A phenylalanine on a loop, flanked by helices bearing alanines and glutamates, marks this site on an MGMT family protein. The binder is a nanobody, numbered sequentially along its chain. All structures and outcomes here are computed, not measured.

Target: MAKSPFFARIKADVLSIVANIPEGEVVTFRDIGAHLDVMPRHVAYILKMLDAEERAAFPAGRVVASDAAALDVARLPHGVPRQSGPANAPIARK

Starting nanobody: EVQLVESGGGLVQAGGSLRLSCVASGITIGNTFMAWYRQPPGNERDWVATITPYNTFYADSVKGRFTVSRDNAKNTLYLQMNSLEPEDTATYYCWDAQEKIWGQGTLVTVSS

Modelled complex:
């Protein structure tokens, strides 16, 4: 089943962020969602639905619900632009 | 028709180097995630390395020895394997996340 271009783009961005979480460190679903202007549950859904090959290739287990020591997604070297602002909000989320 | 074709496998002595290629047709590889996997004789297929539009990352067993790269003009994915060990003996496959397809594999044999 083909996925929408918006979903495919958000999935690619989530995976690019996840790929840049160093071993031994974590980030939160909420911070990824804030960076991409999507709900944390959408981030969790994307990571839950990875197939076996994707799960092997991306360290999804480094994304957690909460952790006081979690890294700030904005400070990771993933290269994914922060998505936010009133001008962009309705198109990406609707 | 979408195809991935691996090449460059062969027999090499421990400590040696080998460069694998994966030529893609029917897709453009520069905008997608691609990976190398390997299947040792009699064992399951294991992840080796991933390349994204932004970065690369590797299984712990190959870090510092293997490098994944691609040449978008040639639509080709590469795996440079240095300091090879007998446990690197396997059939190596490339994989494309966009179409979720596999190549046919290329055999690497590392002799002790």
């Amino acid at each position: 089943m083909a996925k929408s271009p918006f979903f495919a783009r958000i999935k690619a961005d989530v995976l690019s962020i996840v790929a840049n979480i160093p071993e031994g460190e974590v980030v939160t679903f909420r911070d990824i969602g804030a960076h991409l202007d999507v709900m944390p549950r959408h981030v969790a859904y994307i990571l839950k639905m990875l197939d076996a090959e994707e799960r092997a290739a991306f360290p999804a287990g480094r994304v957690v619900a909460s952790d006081a020591a979690a890294l700030d997604v904005a400070r990771l070297p993933h290269g994914v632009p922060r998505q936010s602002g009133p001008a962009n909000a309705p198109i990406a989320r609707k | 028709e979408v195809q991935l074709v691996e090449s460059g496998g062969g027999l090499v002595q421990a400590g040696g180097s080998l460069r694998l290629s994966c030529v893609a047709s029917g897709i453009t590889i520069g905008n997608t995630f691609m990976a190398w996997y390997r299947q040792p004789p009699g064992n399951e297929r294991d992840w080796v390395a991933t390349i994204t539009p932004y970065n690369t990352f590797y299984a712990d067993s190959v870090k510092g020895r293997f490098t994944v790269s691609r040449d978008n003009a040639k639509n080709t994915l590469y795996l440079q394997m240095n300091s090879l060990e007998p446990e690197d003996t396997a059939t190596y496959y490339c994989w494309d996340a966009q179409e979720k397809i596999w190549g046919q594999g290329t055999l690497v044999t590392v002799s002790s």

Each design mutates the parent sequence, meaning the best so far.

Could you tell me whether mutating phenylalanine 57 to tyrosine improves affinity?

Prediction: No, affinity drops. In CDR2, Phe57 rests against target Ala19, Ala57 and Phe58. The added hydroxyl may fit poorly there, but the model cannot place this design reliably.

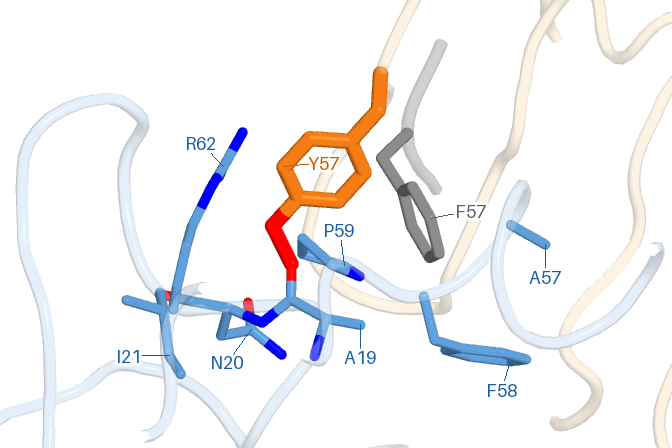
Phenylalanine 57 to tyrosine near target Ala19 and Phe58, with the old side chain gray, the new orange and target residues blue. The close-ups each come from a single predicted structure, whose polar contacts are dashed; the text goes by what most predictions agree on, which may be fewer bonds.

Would tyrosine 54 to serine, with asparagine 55 to threonine, be considered affinity-maturing?

Prediction: Yes, the pair matures affinity, and both CDR2 mutations are kept. Tyr54 lies against target Ser16, Gly79 and Val80, while Asn55 hydrogen-bonds to target Asn20. Afterwards Ser54 supplies that bond, and Thr55 contacts target Ala19 and Asn20. Binder Thr50 gains a hydrogen bond to the target's Ala57 backbone, and binder Phe33 and Phe57 reach target Ser16 and Pro59, respectively. The slimmer loop may settle closer.

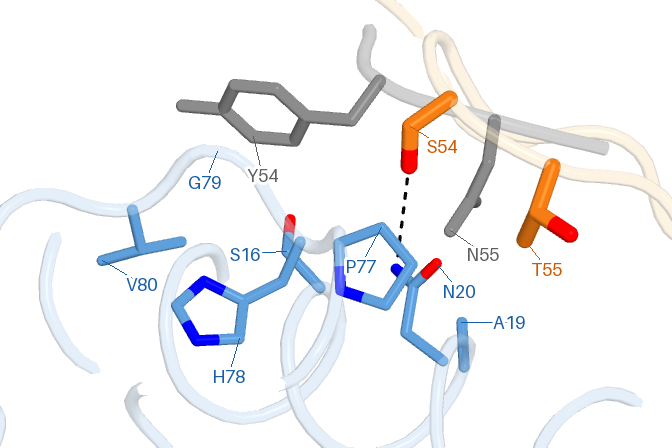
Tyrosine 54 to serine and asparagine 55 to threonine, near target Ala19 and Asn20.

Does lysine 100 to arginine render the binder less effective?

Prediction: Yes, far less effective. In CDR3, Lys100 forms salt bridges with target Asp51 and Glu54, close to the target's positive Lys11. Arginine keeps the charge but yields no dependable structure; perhaps its broader tip fits badly.

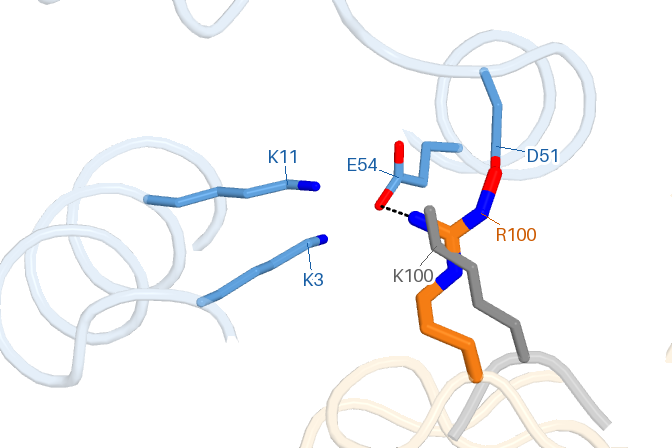
Lysine 100 to arginine, near target Lys11, Asp51 and Glu54.

What happens to binding when the binder carries threonine 52 to isoleucine?

Prediction: Binding probably deteriorates sharply. Thr52 in CDR2 only grazes target Ala19 and Phe58, and the mutant's placement is uncertain. Such faint contacts do not explain the loss.

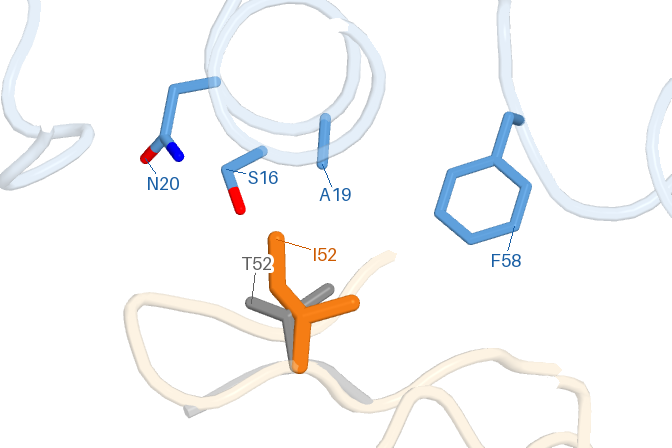
Threonine 52 to isoleucine, overlaid on the parent's pose near target Ala19 and Phe58.

Does phenylalanine 57 to aspartate improve affinity?

Prediction: No, affinity drops steeply. The binder's ring covers target Ala19, Ala57, Phe58 and Pro59, whereas aspartate gives no convincing complex. Burying a charge against this nonpolar patch is probably costly.

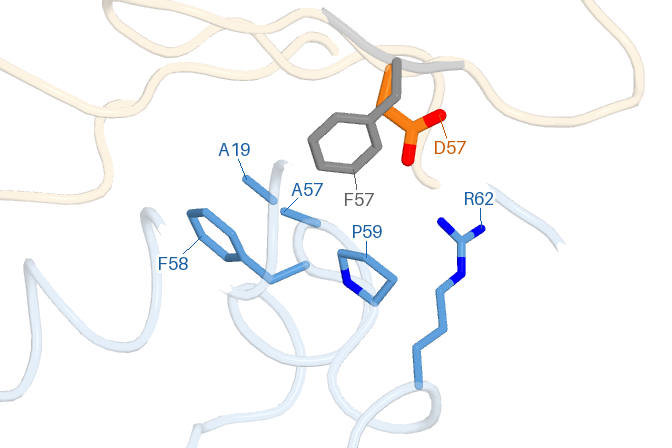
Phenylalanine 57 to aspartate, overlaid on the parent's pose near target Phe58 and Pro59.

Would threonine 50 to isoleucine, with phenylalanine 57 to asparagine, count as affinity-maturing?

Prediction: No, the pair erodes affinity severely. Isoleucine lacks the hydroxyl that Thr50 offers the target's Ala57 backbone, and asparagine removes the neighbouring ring. With no reliable structure, this design alone cannot separate their effects.

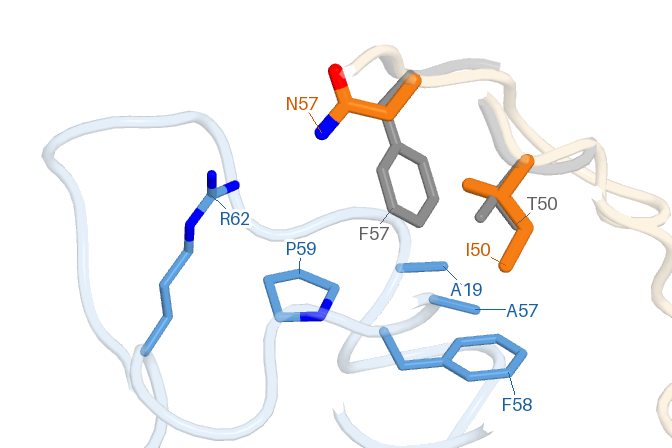
Threonine 50 to isoleucine and phenylalanine 57 to asparagine, overlaid on the parent's pose near target Ala57.

Does tryptophan 95 to phenylalanine make the binder less effective?

Prediction: Yes, much less effective. Trp95 in CDR3 lies against target Glu53 and Glu54. A smaller ring may fail to span them, though the new contacts remain unresolved.

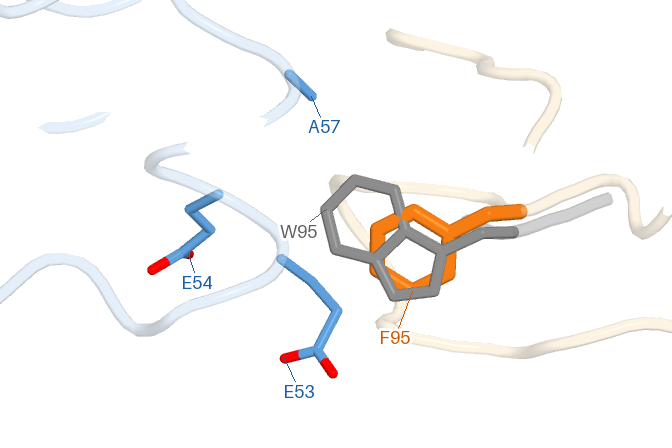
Tryptophan 95 to phenylalanine, near target Glu53 and Glu54.

What happens to binding with serine 54 to aspartate?

Prediction: Binding probably stays level, and the parent sequence stands. Asp54 loses the hydrogen bond to target Asn20, merely brushing it, Ser16 and the Pro77 to Gly79 loop. That bond therefore seems dispensable with another small polar residue here.

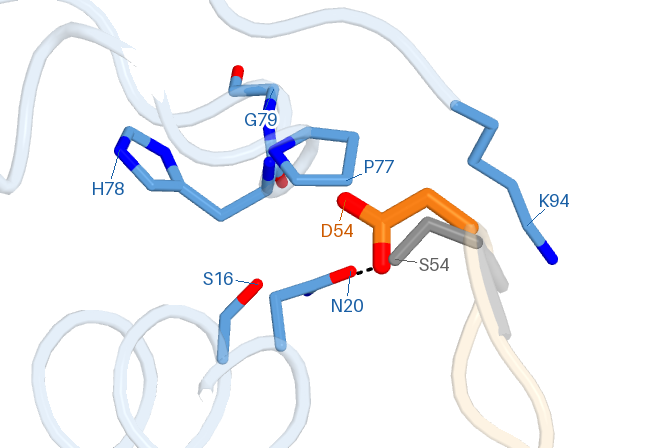
Serine 54 to aspartate, near target Asn20 and His78.

Could you say whether glutamine 98 to phenylalanine improves affinity?

Prediction: Yes, affinity improves, and the mutation joins the parent sequence. Gln98 in CDR3 has no lasting target contact, while Phe98 lightly touches target Ala12. The ring may shelter some nonpolar surface, though so slight a contact hardly explains the gain.

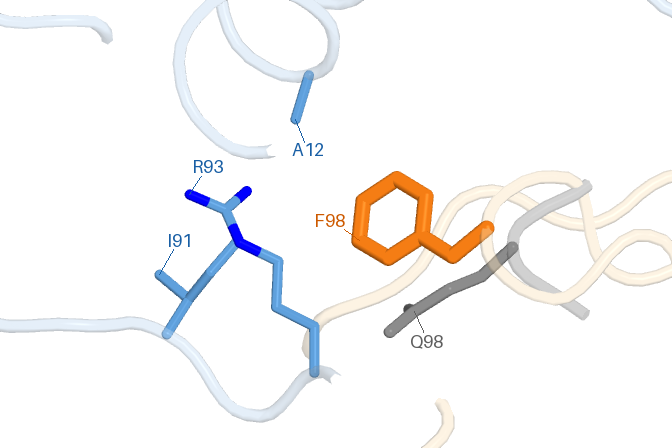
Glutamine 98 to phenylalanine, near target Ala12, Ile91 and Arg93.

Would phenylalanine 57 to asparagine alone be an affinity-maturing change?

Prediction: Yes, it matures affinity and is carried forward. Asn57 trades the ring's nonpolar contacts for a hydrogen bond to the target's Ala19 backbone, and binder Ser54 now meets target His78. A compact, neutral amide can donate that bond, which may explain why it fares better than charged aspartate or bulky tyrosine. Suspicion for the earlier paired loss shifts to Ile50, although that design also lacks Phe98.

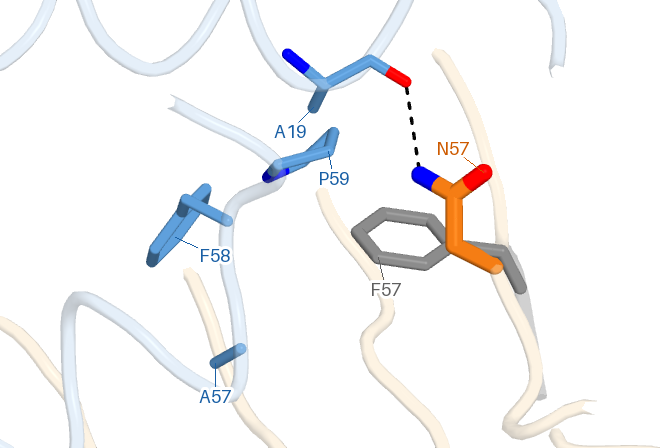
Phenylalanine 57 to asparagine, near target Ala19 and Phe58.

Does tryptophan 95 to leucine leave the binder less effective?

Prediction: Yes, far less effective. No trustworthy arrangement replaces the tryptophan's contacts with target Glu53 and Glu54. As with phenylalanine, hydrophobicity alone seems insufficient without the broad indole ring.

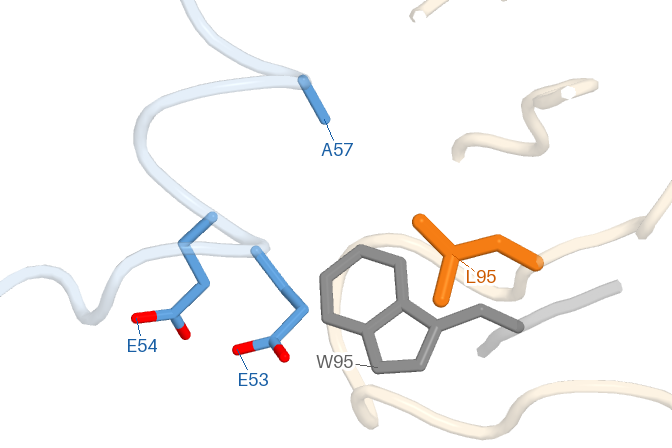
Tryptophan 95 to leucine, near target Glu53 and Glu54.

How does binding respond to phenylalanine 33 to glycine plus alanine 97 to tryptophan?

Prediction: Binding probably deteriorates greatly. Phe33 in CDR1 nestles among target Ala12, Leu15, Ser16 and Phe58, and Ala97 in CDR3 also meets Phe58. The mutant cannot be placed with confidence. Glycine may leave a cavity, tryptophan may crowd the site, or both.

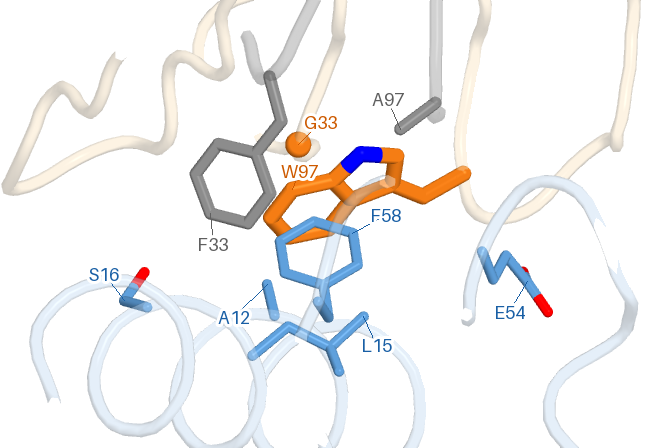
Phenylalanine 33 to glycine and alanine 97 to tryptophan, near target Leu15 and Phe58.

Do phenylalanine 33 to tyrosine and phenylalanine 98 to tyrosine together improve affinity?

Prediction: No, affinity drops sharply. Tyr33 leaves target Ser16, reaches Lys11 and hydrogen-bonds to Glu54, while binder residue 98 moves from target Ala12 to Lys3 and Ala8. The nanobody shifts. Its Asn57 gains a bond to target Asn20, but its Thr50 and Ser54 lose their hydrogen bonds and its Trp47 leaves target Ala56. These losses apparently outweigh the gains.

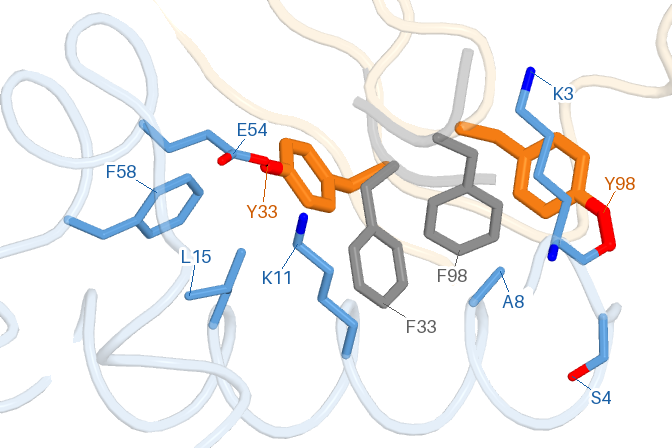
Phenylalanines 33 and 98 to tyrosine near target Lys11 and Glu54, with the old binder overlaid on the new pose.

Would phenylalanine 33 to tyrosine, with serine 54 to phenylalanine, be considered affinity-maturing?

Prediction: No, the pair erodes affinity heavily. Tyr33 keeps target Leu15 and Phe58 but loses Ala12 and Ser16. Phe54 forfeits the bond to target Asn20 and only skims His78 and Gly79, while binder Thr55 leaves target Ala19. Either mutation could be responsible.

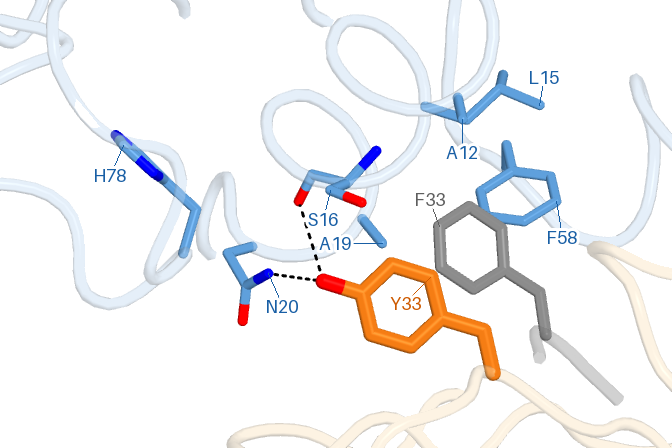
Phenylalanine 33 to tyrosine, near target Ala12, Leu15 and Phe58.

Does serine 54 to glycine render the binder less effective?

Prediction: Yes, less effective. Ser54 bonds to target Asn20 and leans on His78, whereas glycine scarcely reaches Asn20 and Pro77. Since aspartate loses the same bond without penalty, added loop flexibility may contribute.

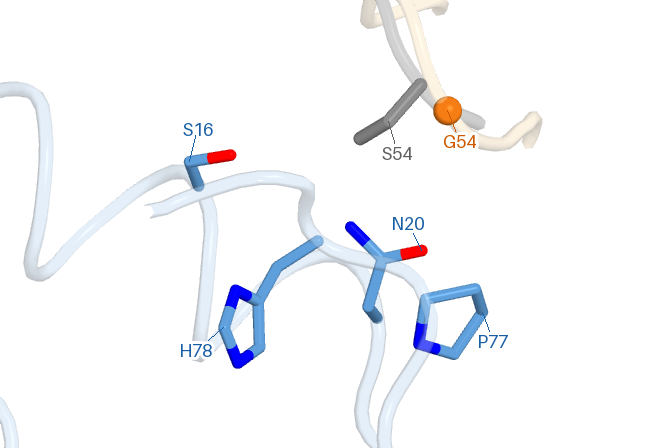
Serine 54 to glycine, near target Asn20, Pro77 and His78.

What happens to binding with serine 54 to phenylalanine alone?

Prediction: Binding probably deteriorates severely. Phe54 rests on target His78 and Gly79 but cannot bond to Asn20, and binder Phe33 loses target Ala12. The bulky ring may prop the interface apart, and could by itself account for the loss seen alongside Tyr33.

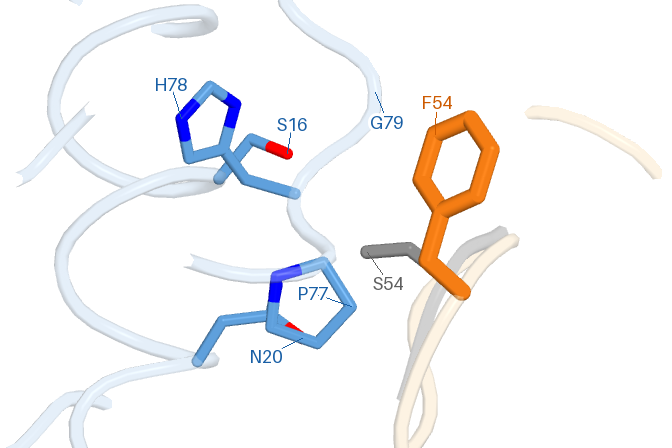
Serine 54 to phenylalanine, near target Asn20, His78 and Gly79.

The best design combines tyrosine 54 to serine, asparagine 55 to threonine, phenylalanine 57 to asparagine and glutamine 98 to phenylalanine. It is predicted to bind far better than the start, with moderate confidence in its interface.

Final nanobody: EVQLVESGGGLVQAGGSLRLSCVASGITIGNTFMAWYRQPPGNERDWVATITPSTTNYADSVKGRFTVSRDNAKNTLYLQMNSLEPEDTATYYCWDAFEKIWGQGTLVTVSS

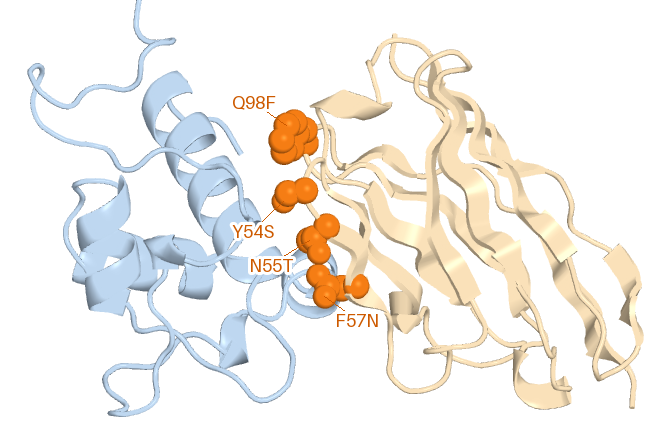
The final complex, with the target pale blue, the binder pale orange and mutated side chains as orange spheres.

The predictions favor nonpolar binder residues around target Ala12, Leu15 and Phe58: Phe33, Ala97 and Phe98. Against the target's acidic Asp51, Glu53 and Glu54, they favor the broad Trp95 and positive Lys100. Framework residues Tyr37, Trp47 and Trp102 add contacts, and binder Lys63 pairs with target Glu23, though none is tested by mutation.

In CDR2, the predictions favor compact polar side chains, with Thr50, Ser54, Thr55 and Asn57 engaging target Ala19, Asn20 and Ala57. They disfavor isoleucine at 52, phenylalanine or glycine at 54, aspartate or tyrosine at 57, smaller hydrophobic residues at 95 and arginine at 100. Mutations at 33, 50 and 97 also look risky, but that evidence comes only from pairs.